Shaping a minibinder against a carbohydrate-binding domain-containing protein

An arginine sits at the start of a strand on our target, a carbohydrate-binding domain-containing protein from Sphingobacteriaceae. Our starting design, a 64-residue minibinder, meets it with acidic side chains, pairs backbones farther along that strand, and also lies against a target loop. All structures and binding effects here come from computation rather than experiment.

Target sequence: MNRSNNLIIPFMAYKPQADTISGIGARLDNFTKQSLSHLLWLDVQPKPVVSFAIGHSRDMLFLKYYVRERDIAAVHRNINDPVYKDSCVECFIAFEHDLNYYNLEFNCAGTVLGEYGCGKTNRKFLNRQLLGLIRTETSVKFNQQDQLFEWELTIAIPTAVFEFHQIEGFGGMTCRLNFFKCGDDLPVPHYLAWNAVHATNPDFHRPEYFGTGVFERFEIPVEL

Starting binder: MKLKKIVSLTHVDDGGEKTADIYLDLDDNKFVVADTEDNDGSSVAILEEDGEILIMTREDFDER

Here is the predicted structure of the unmutated complex.
Amino acid sequence: MNRSNNLIIPFMAYKPQADTISGIGARLDNFTKQSLSHLLWLDVQPKPVVSFAIGHSRDMLFLKYYVRERDIAAVHRNINDPVYKDSCVECFIAFEHDLNYYNLEFNCAGTVLGEYGCGKTNRKFLNRQLLGLIRTETSVKFNQQDQLFEWELTIAIPTAVFEFHQIEGFGGMTCRLNFFKCGDDLPVPHYLAWNAVHATNPDFHRPEYFGTGVFERFEIPVEL
Amino acid sequence: MKLKKIVSLTHVDDGGEKTADIYLDLDDNKFVVADTEDNDGSSVAILEEDGEILIMTREDFDER
């Protein structure tokens, strides 16, 4: 069975002067969670447990990842460093009918790598100053009972980060997308996906296996 | 006391590399933050009273 997932991305009002990153995270906690339920290529135990919530305002994309895993690491600190070697969560997204997609990758400290292109090779790094506009907050704790790390990463991405598009507002846009968890240099490397990837060897850069998404339209009610 | 480094908040600027490291104390499974100076990079780590670590941008920390 190779059915892809579909996603409605809910609207969340955003006031940049009033909304803190922690407040954004708390609001996302009330959103429907999606699971990275597909363990790919390596059979690992215990399997990391990963879910996310996603939302948007007119000019912001919001994500919150929820991760439970045995080991964590975040040793890469500079924008566009190879964060996929750390405890890493990812969003790959293609807007509308674009054959190219963005890959935004975050380690558990919030360090971001961003690229744009049509496949695994010949991708362009996104502008570092624009990537620096992304807001993040991570909380990390160690669950003594389960002997697992639990971490949550809230991410707020302004439209300017998507520099190859002129996004006037997300509402009503369609996209193709996928979400991943990895950690190439963790003691137990692993690959998880929201939408299954049917490749022989590890490779997340498979846009033919992306799911679909629609950004919810929202019209402010008119008081009569 | 046995410490395992789990996170490194490292930033490189014109003055060189600056580090704030987060360790797990293997004797009691509590976090320890080691920082040689205030981090002027892109990330700030805070050890909360309940033992949770918060990591955020400097800008967001300044807004707290």
């Amino acid at each position: 069975m190779n059915r892809s997932n579909n996603l409605i991305i809910p609207f969340m009002a955003y006031k940049p002067q009033a909304d803190t990153i922690s407040g954004i995270g708390a609001r996302l906690d009330n959103f429907t969670k999606q699971s990275l339920s597909h363990l790919l290529w390596l059979d690992v135990q215990p399997k990391p447990v990963v879910s996310f919530a996603i939302g948007h305002s007119r000019d912001m994309l919001f994500l919150k990842y929820y991760v439970r895993e045995r080991d964590i690491a975040a040793v890469h600190r500079n924008i566009n460093d190879p964060v996929y070697k750390d405890s890493c969560v990812e969003c790959f997204i293609a807007f509308e009918h674009d054959l190219n997609y963005y890959n935004l990758e975050f380690n558990c400290a919030g360090t971001v790598l961003g690229e744009y292109g049509c496949g695994k090779t010949n991708r362009k790094f996104l502008n570092r100053q624009l990537l620096g506009l992304i807001r993040t907050e991570t909380s990390v704790k160690f669950n003594q009972q389960d002997q697992l790390f639990e971490w949550e990463l809230t991410i707020a991405i302004p439209t300017a980060v998507f520099e190859f598009h002129q996004i006037e507002g997300f509402g009503g846009m369609t996209c193709r997308l996928n979400f991943f968890k990895c950690g190439d240099d963790l003691p137990v490397p692993h690959y998880l996906a929201w939408n299954a990837v049917h490749a022989t060897n590890p490779d997340f850069h498979r846009p033919e296996y992306f799911g679909t998404g629609v950004f919810e339209r929202f019209e402010i009610p008119v008081e009569l | 006391m046995k410490l395992k480094k789990i996170v490194s908040l490292t930033h490189v600027d014109d003055g060189g590399e600056k580090t704030a490291d987060i360790y797990l104390d293997l004797d009691d499974n509590k976090f320890v933050v080691a920082d040689t100076e205030d981090n002027d990079g892109s990330s700030v780590a805070i050890l909360e009273e309940d033992g949770e670590i918060l990591i955020m941008t400097r800008e967001d920390f300044d807004e707290r």

Each mutant is compared with the parent, meaning the best design so far.

Q: What happens with S42→G and E52→K?

A: The pair is predicted to impair binding. Binder loop residue S42 has no steady contact, while E52, on the fifth strand, touches and hydrogen-bonds to target S139. Lysine may disrupt that bond, or glycine may loosen the loop, but the mutant cannot be placed reliably on the target.

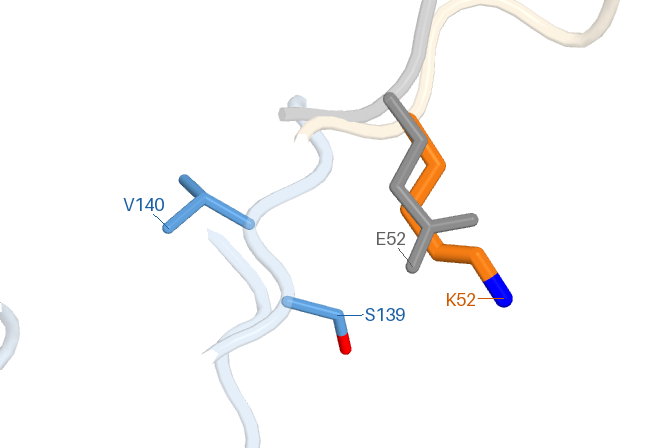
E52→K beside target S139 and V140, with the old side chain gray, the new one orange and target residues blue. Only one of the repeated predictions is pictured each time, with dashes for its possible hydrogen bonds; the text counts only contacts that most of the models share.

Q: How do D60→T and E63→R, in the binder's helix, fare?

A: They give a predicted loss. Both original residues form salt bridges with target R135, the arginine we began with, and D60 also touches target I21. The new arrangement is uncertain, but removing both acids and adding a positive charge plausibly turns attraction into repulsion.

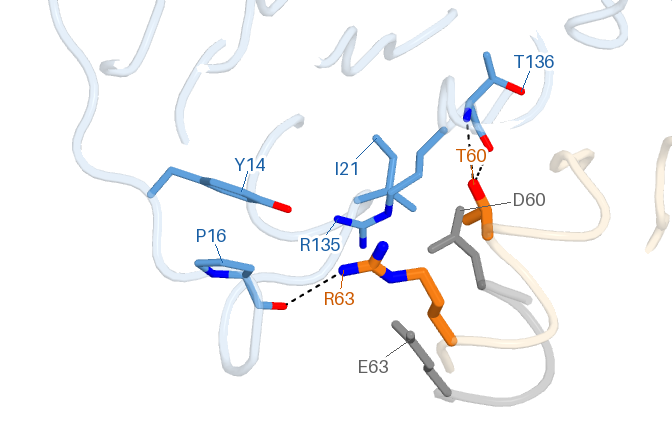
D60→T and E63→R near target I21, R135 and T136.

Q: What about F31→Y with I55→W?

A: Binding is predicted to weaken. Binder F31, on the third strand, nestles among target V140, K141, F142 and F149. Binder I55, on the fifth, touches target A109 and pairs backbones with T138. No dependable pose emerges, so crowding by the added hydroxyl or the bulky tryptophan is only an inference.

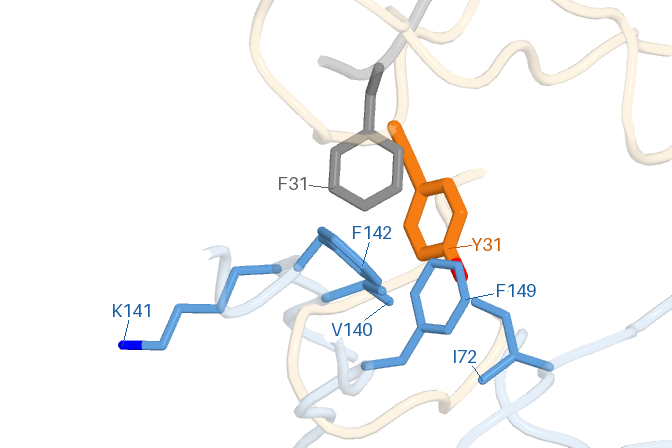
F31→Y, laid onto the parent's pose, among target I72, V140, F142 and F149.

Q: What follows from H11→Q and I55→Q?

A: The result is a predicted loss, with no clear binding geometry. Binder loop residue H11 has no steady contact in this parent, so suspicion falls on position 55, where polar glutamine may suit the methyl group of target A109 less well than isoleucine.

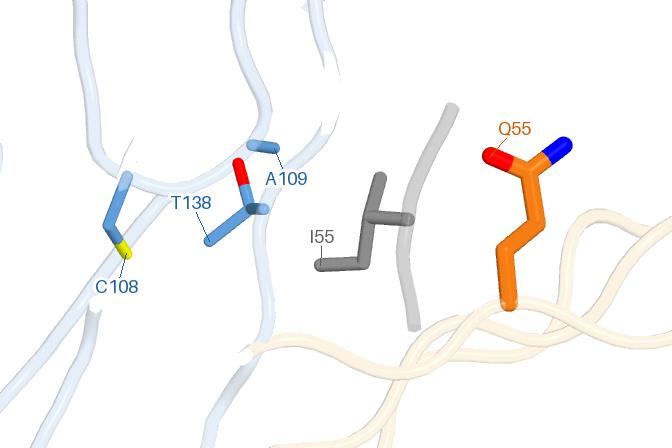
I55→Q, laid onto the parent's pose, near target C108, A109 and T138.

Q: What do T10→P and I53→L do?

A: They are predicted to improve binding greatly, and this mutant becomes the parent. Binder loop position 10 moves from target R77 to A109, while binder H11 gains a backbone hydrogen bond with R77 and binder S8 settles against that arginine. On the fifth strand, L53 keeps the backbone bond to target V140 and adds packing there, though binder N29 loses contacts with target Q144. Proline may stiffen the loop usefully and leucine may fit valine better, but their contributions cannot be separated.

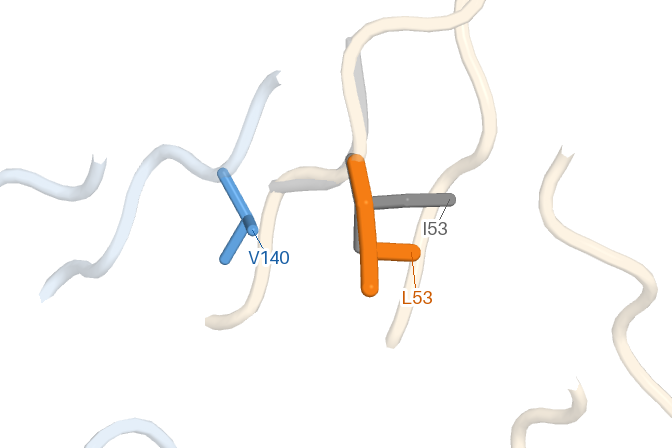
I53→L beside target V140.

Q: How does the new parent respond to I6→V and T57→I?

A: With a large predicted loss. Binder I6, on the first strand, rests against target I72 and pairs backbones with A74, while binder T57, on the fifth, only grazes target I134, R135 and T136. The shorter valine may fail to reach I72, although the modelled complex is too uncertain to tell.

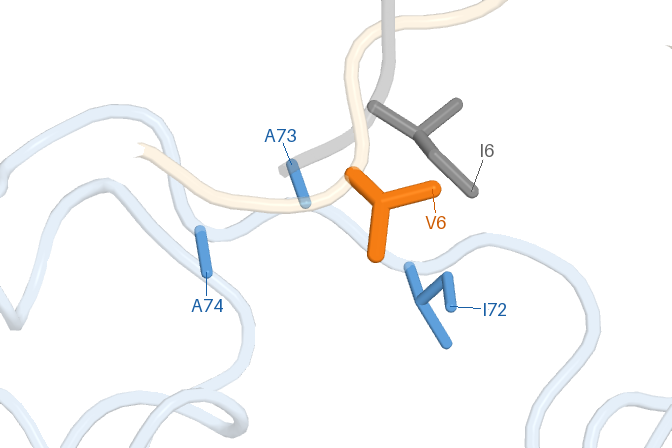
I6→V, laid onto the parent's pose, near target I72, A73 and A74.

Q: What comes of E52→Q with D60→F?

A: These mutations are predicted to impair binding severely, leaving no trustworthy pose. Phenylalanine cannot reproduce the salt bridge from binder D60 to target R135. Glutamine could still hydrogen-bond to target S139, but lacks the negative charge that binder E52 holds against target K141.

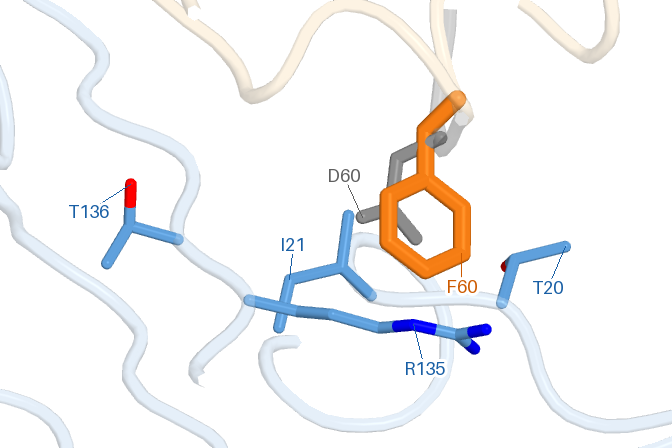
D60→F near target T20, I21 and R135.

Q: And P10→T with F31→P?

A: A large loss is predicted, and the binder's placement becomes unclear. The first mutation removes the proline that meets target A109. The second takes an aromatic ring away from target I72, V140 and F149, and probably distorts the binder's strand, since proline has no backbone NH to donate.

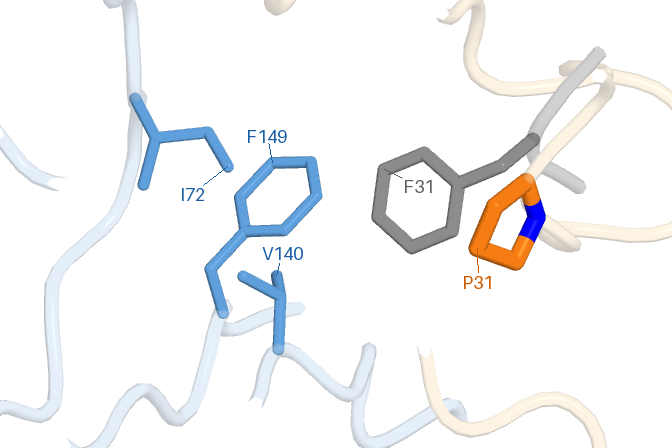
F31→P beside target I72, V140 and F149.

Q: What happens with D28→T and L54→T?

A: The pair gives a predicted gain and is carried forward. Binder loop position 28 keeps its backbone hydrogen bond to target Q144, and position 54, on the fifth strand, shifts from target S139 to E137. Binder L9 gains a backbone bond to target R77, while binder R64 loses its salt bridge to E137. Threonine favors strands and may suit these polar neighbors, though either mutation could be responsible.

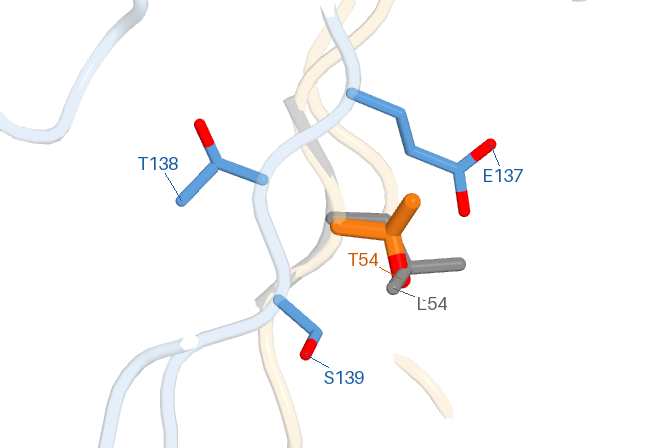
L54→T alongside target E137, T138 and S139.

Q: How do A20→R and T57→R fare?

A: They are predicted to impair binding. On the binder's second strand, A20 brushes target R77, and its replacement finds no steady partner. Binder position 57, formerly just skimming target T136, now presses a positive charge against R135, a likely source of repulsion. Binder P10 also slips from target A109 to R77.

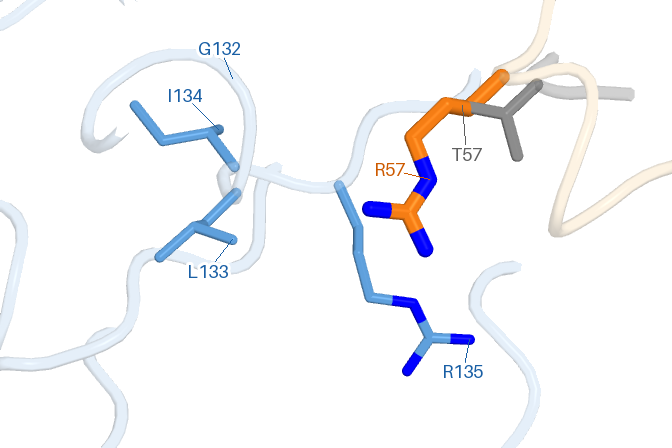
T57→R near target G132, L133, I134 and R135.

Q: What about T19→H with D60→Y?

A: The predicted loss is large. Binder loop position 19 trades a hydrogen bond to target R77 for simple packing. Binder Y60 touches target T20, giving up I21 and the R135 salt bridge. Binder E59 picks up a bridge to R135, apparently without making up the difference.

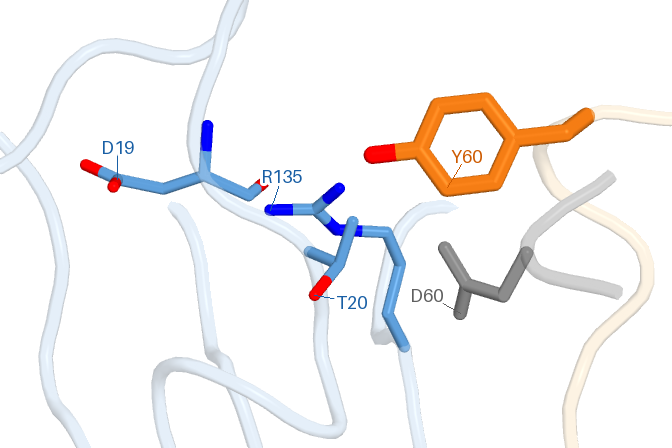
D60→Y near target D19, T20 and R135, with the old binder laid onto the new pose.

Q: What do L24→I and T54→W do?

A: They are predicted to impair binding sharply. Position 24, on the binder's second strand, adds target F142 to its contact with F149, and binder W54 reaches target S139 as well as E137. These additions do not explain the result. The cost may lie elsewhere, as binder S8 and L9 lose contacts with target R77, and binder P10 leaves target A109.

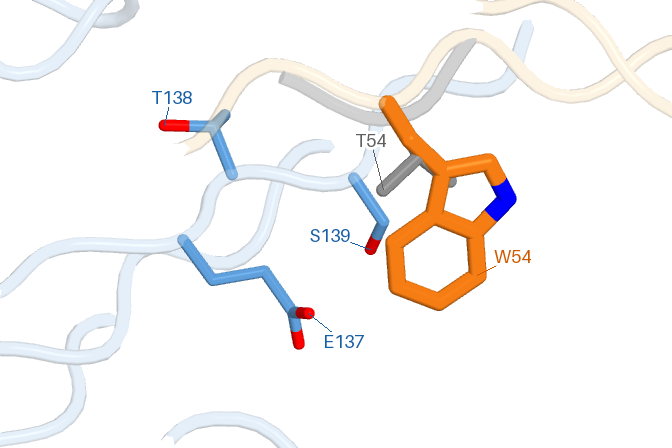
T54→W alongside target E137, T138 and S139.

Q: What follows from K5→W and E52→M?

A: A large predicted loss. On the binder's first strand, tryptophan leans on target V75, which lysine hardly reaches. Binder M52 still touches target S139 but loses the hydrogen bond. Binder S8 also loses its backbone pairing with target A74, suggesting that the first strand is disturbed.

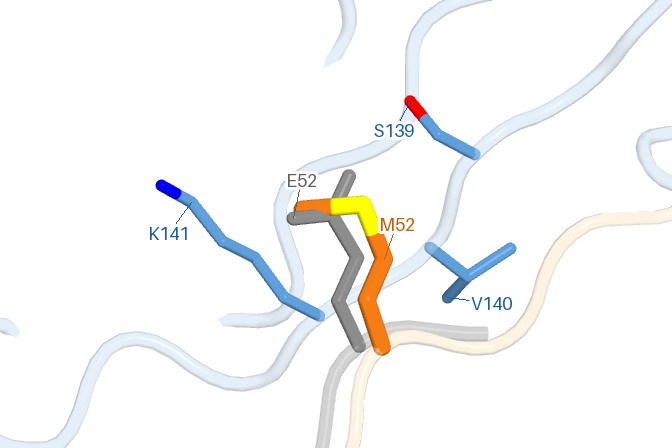
E52→M beside target S139, V140 and K141.

Q: How does the parent respond to A20→Q and M56→Y?

A: Predicted binding falls steeply. Binder A20 lies at the fringe of target R77, and binder M56, on the fifth strand, rests against target E137. Both replacements are larger and may not fit, but there is no reliable structure to confirm this.

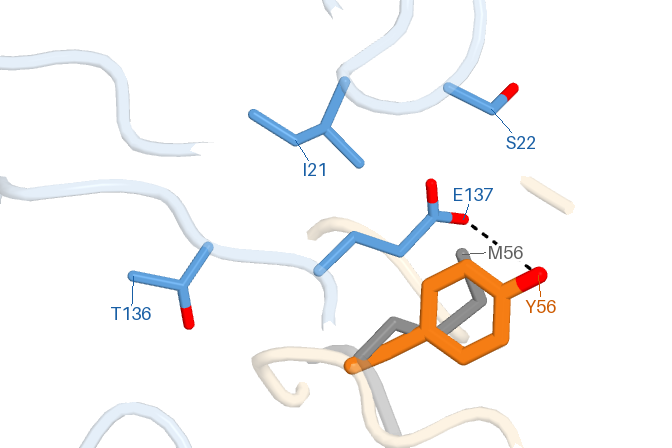
M56→Y near target I21, S22, T136 and E137.

Q: What comes of V7→I with G15→D?

A: The mutant is predicted to improve binding and becomes the parent. On the binder's first strand, I7 keeps the contact with target A74 and, one carbon larger, also reaches C108. Binder loop position 15, previously without a steady partner, forms a salt bridge with target R128. The packing, the charge pair or both could account for the gain.

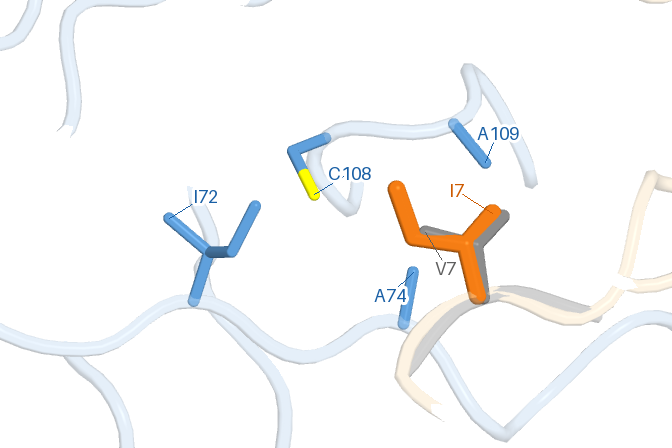
V7→I among target I72, A74, C108 and A109.

Q: What happens with T19→G and L53→K?

A: They bring a large predicted loss and no credible pose. Binder T19 only brushes target R77 in this parent, whereas binder L53 both touches and pairs backbones with target V140. Charged lysine is probably a poor neighbor for valine, and glycine may make the loop too flexible.

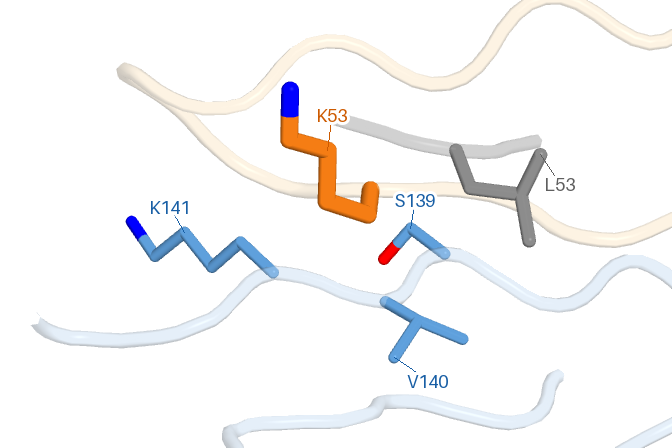
L53→K, laid onto the parent's pose, beside target S139, V140 and K141.

The best design overall carries V7→I, T10→P, G15→D, D28→T, I53→L and L54→T, for a large predicted gain over the start and a confidently modelled interface.

Final binder: MKLKKIISLPHVDDDGEKTADIYLDLDTNKFVVADTEDNDGSSVAILEEDGELTIMTREDFDER

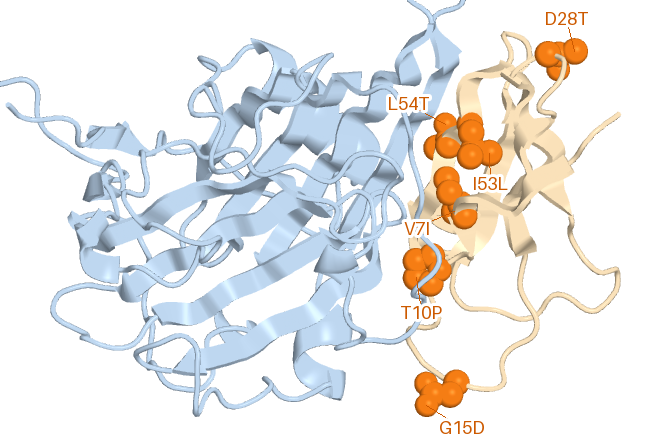
The whole final complex, with the target pale blue, the binder pale orange and side chains that differ from the start as orange spheres.

The predictions favor a binder that pairs backbones with both a target loop and a target strand: binder positions 6, 8 and 11 with A74 and R77, and 53 and 55 with V140 and T138. Nonpolar binder side chains pack around these bonds, with isoleucine at 6, 7 and 55, proline at 10, leucine at 24 and 53, and phenylalanine at 31. The favored polar choices are threonine at 28 and 54, glutamate at 52 for target S139, and aspartate at 15 and 60 for target R128 and R135.

Because the mutations come in pairs, each single preference is tentative. Still, the predictions argue against removing the acids at binder positions 52 and 60, putting positive charge near target R135 or V140, placing proline in the binder's third strand, or loading positions 54 to 56 with large aromatic rings.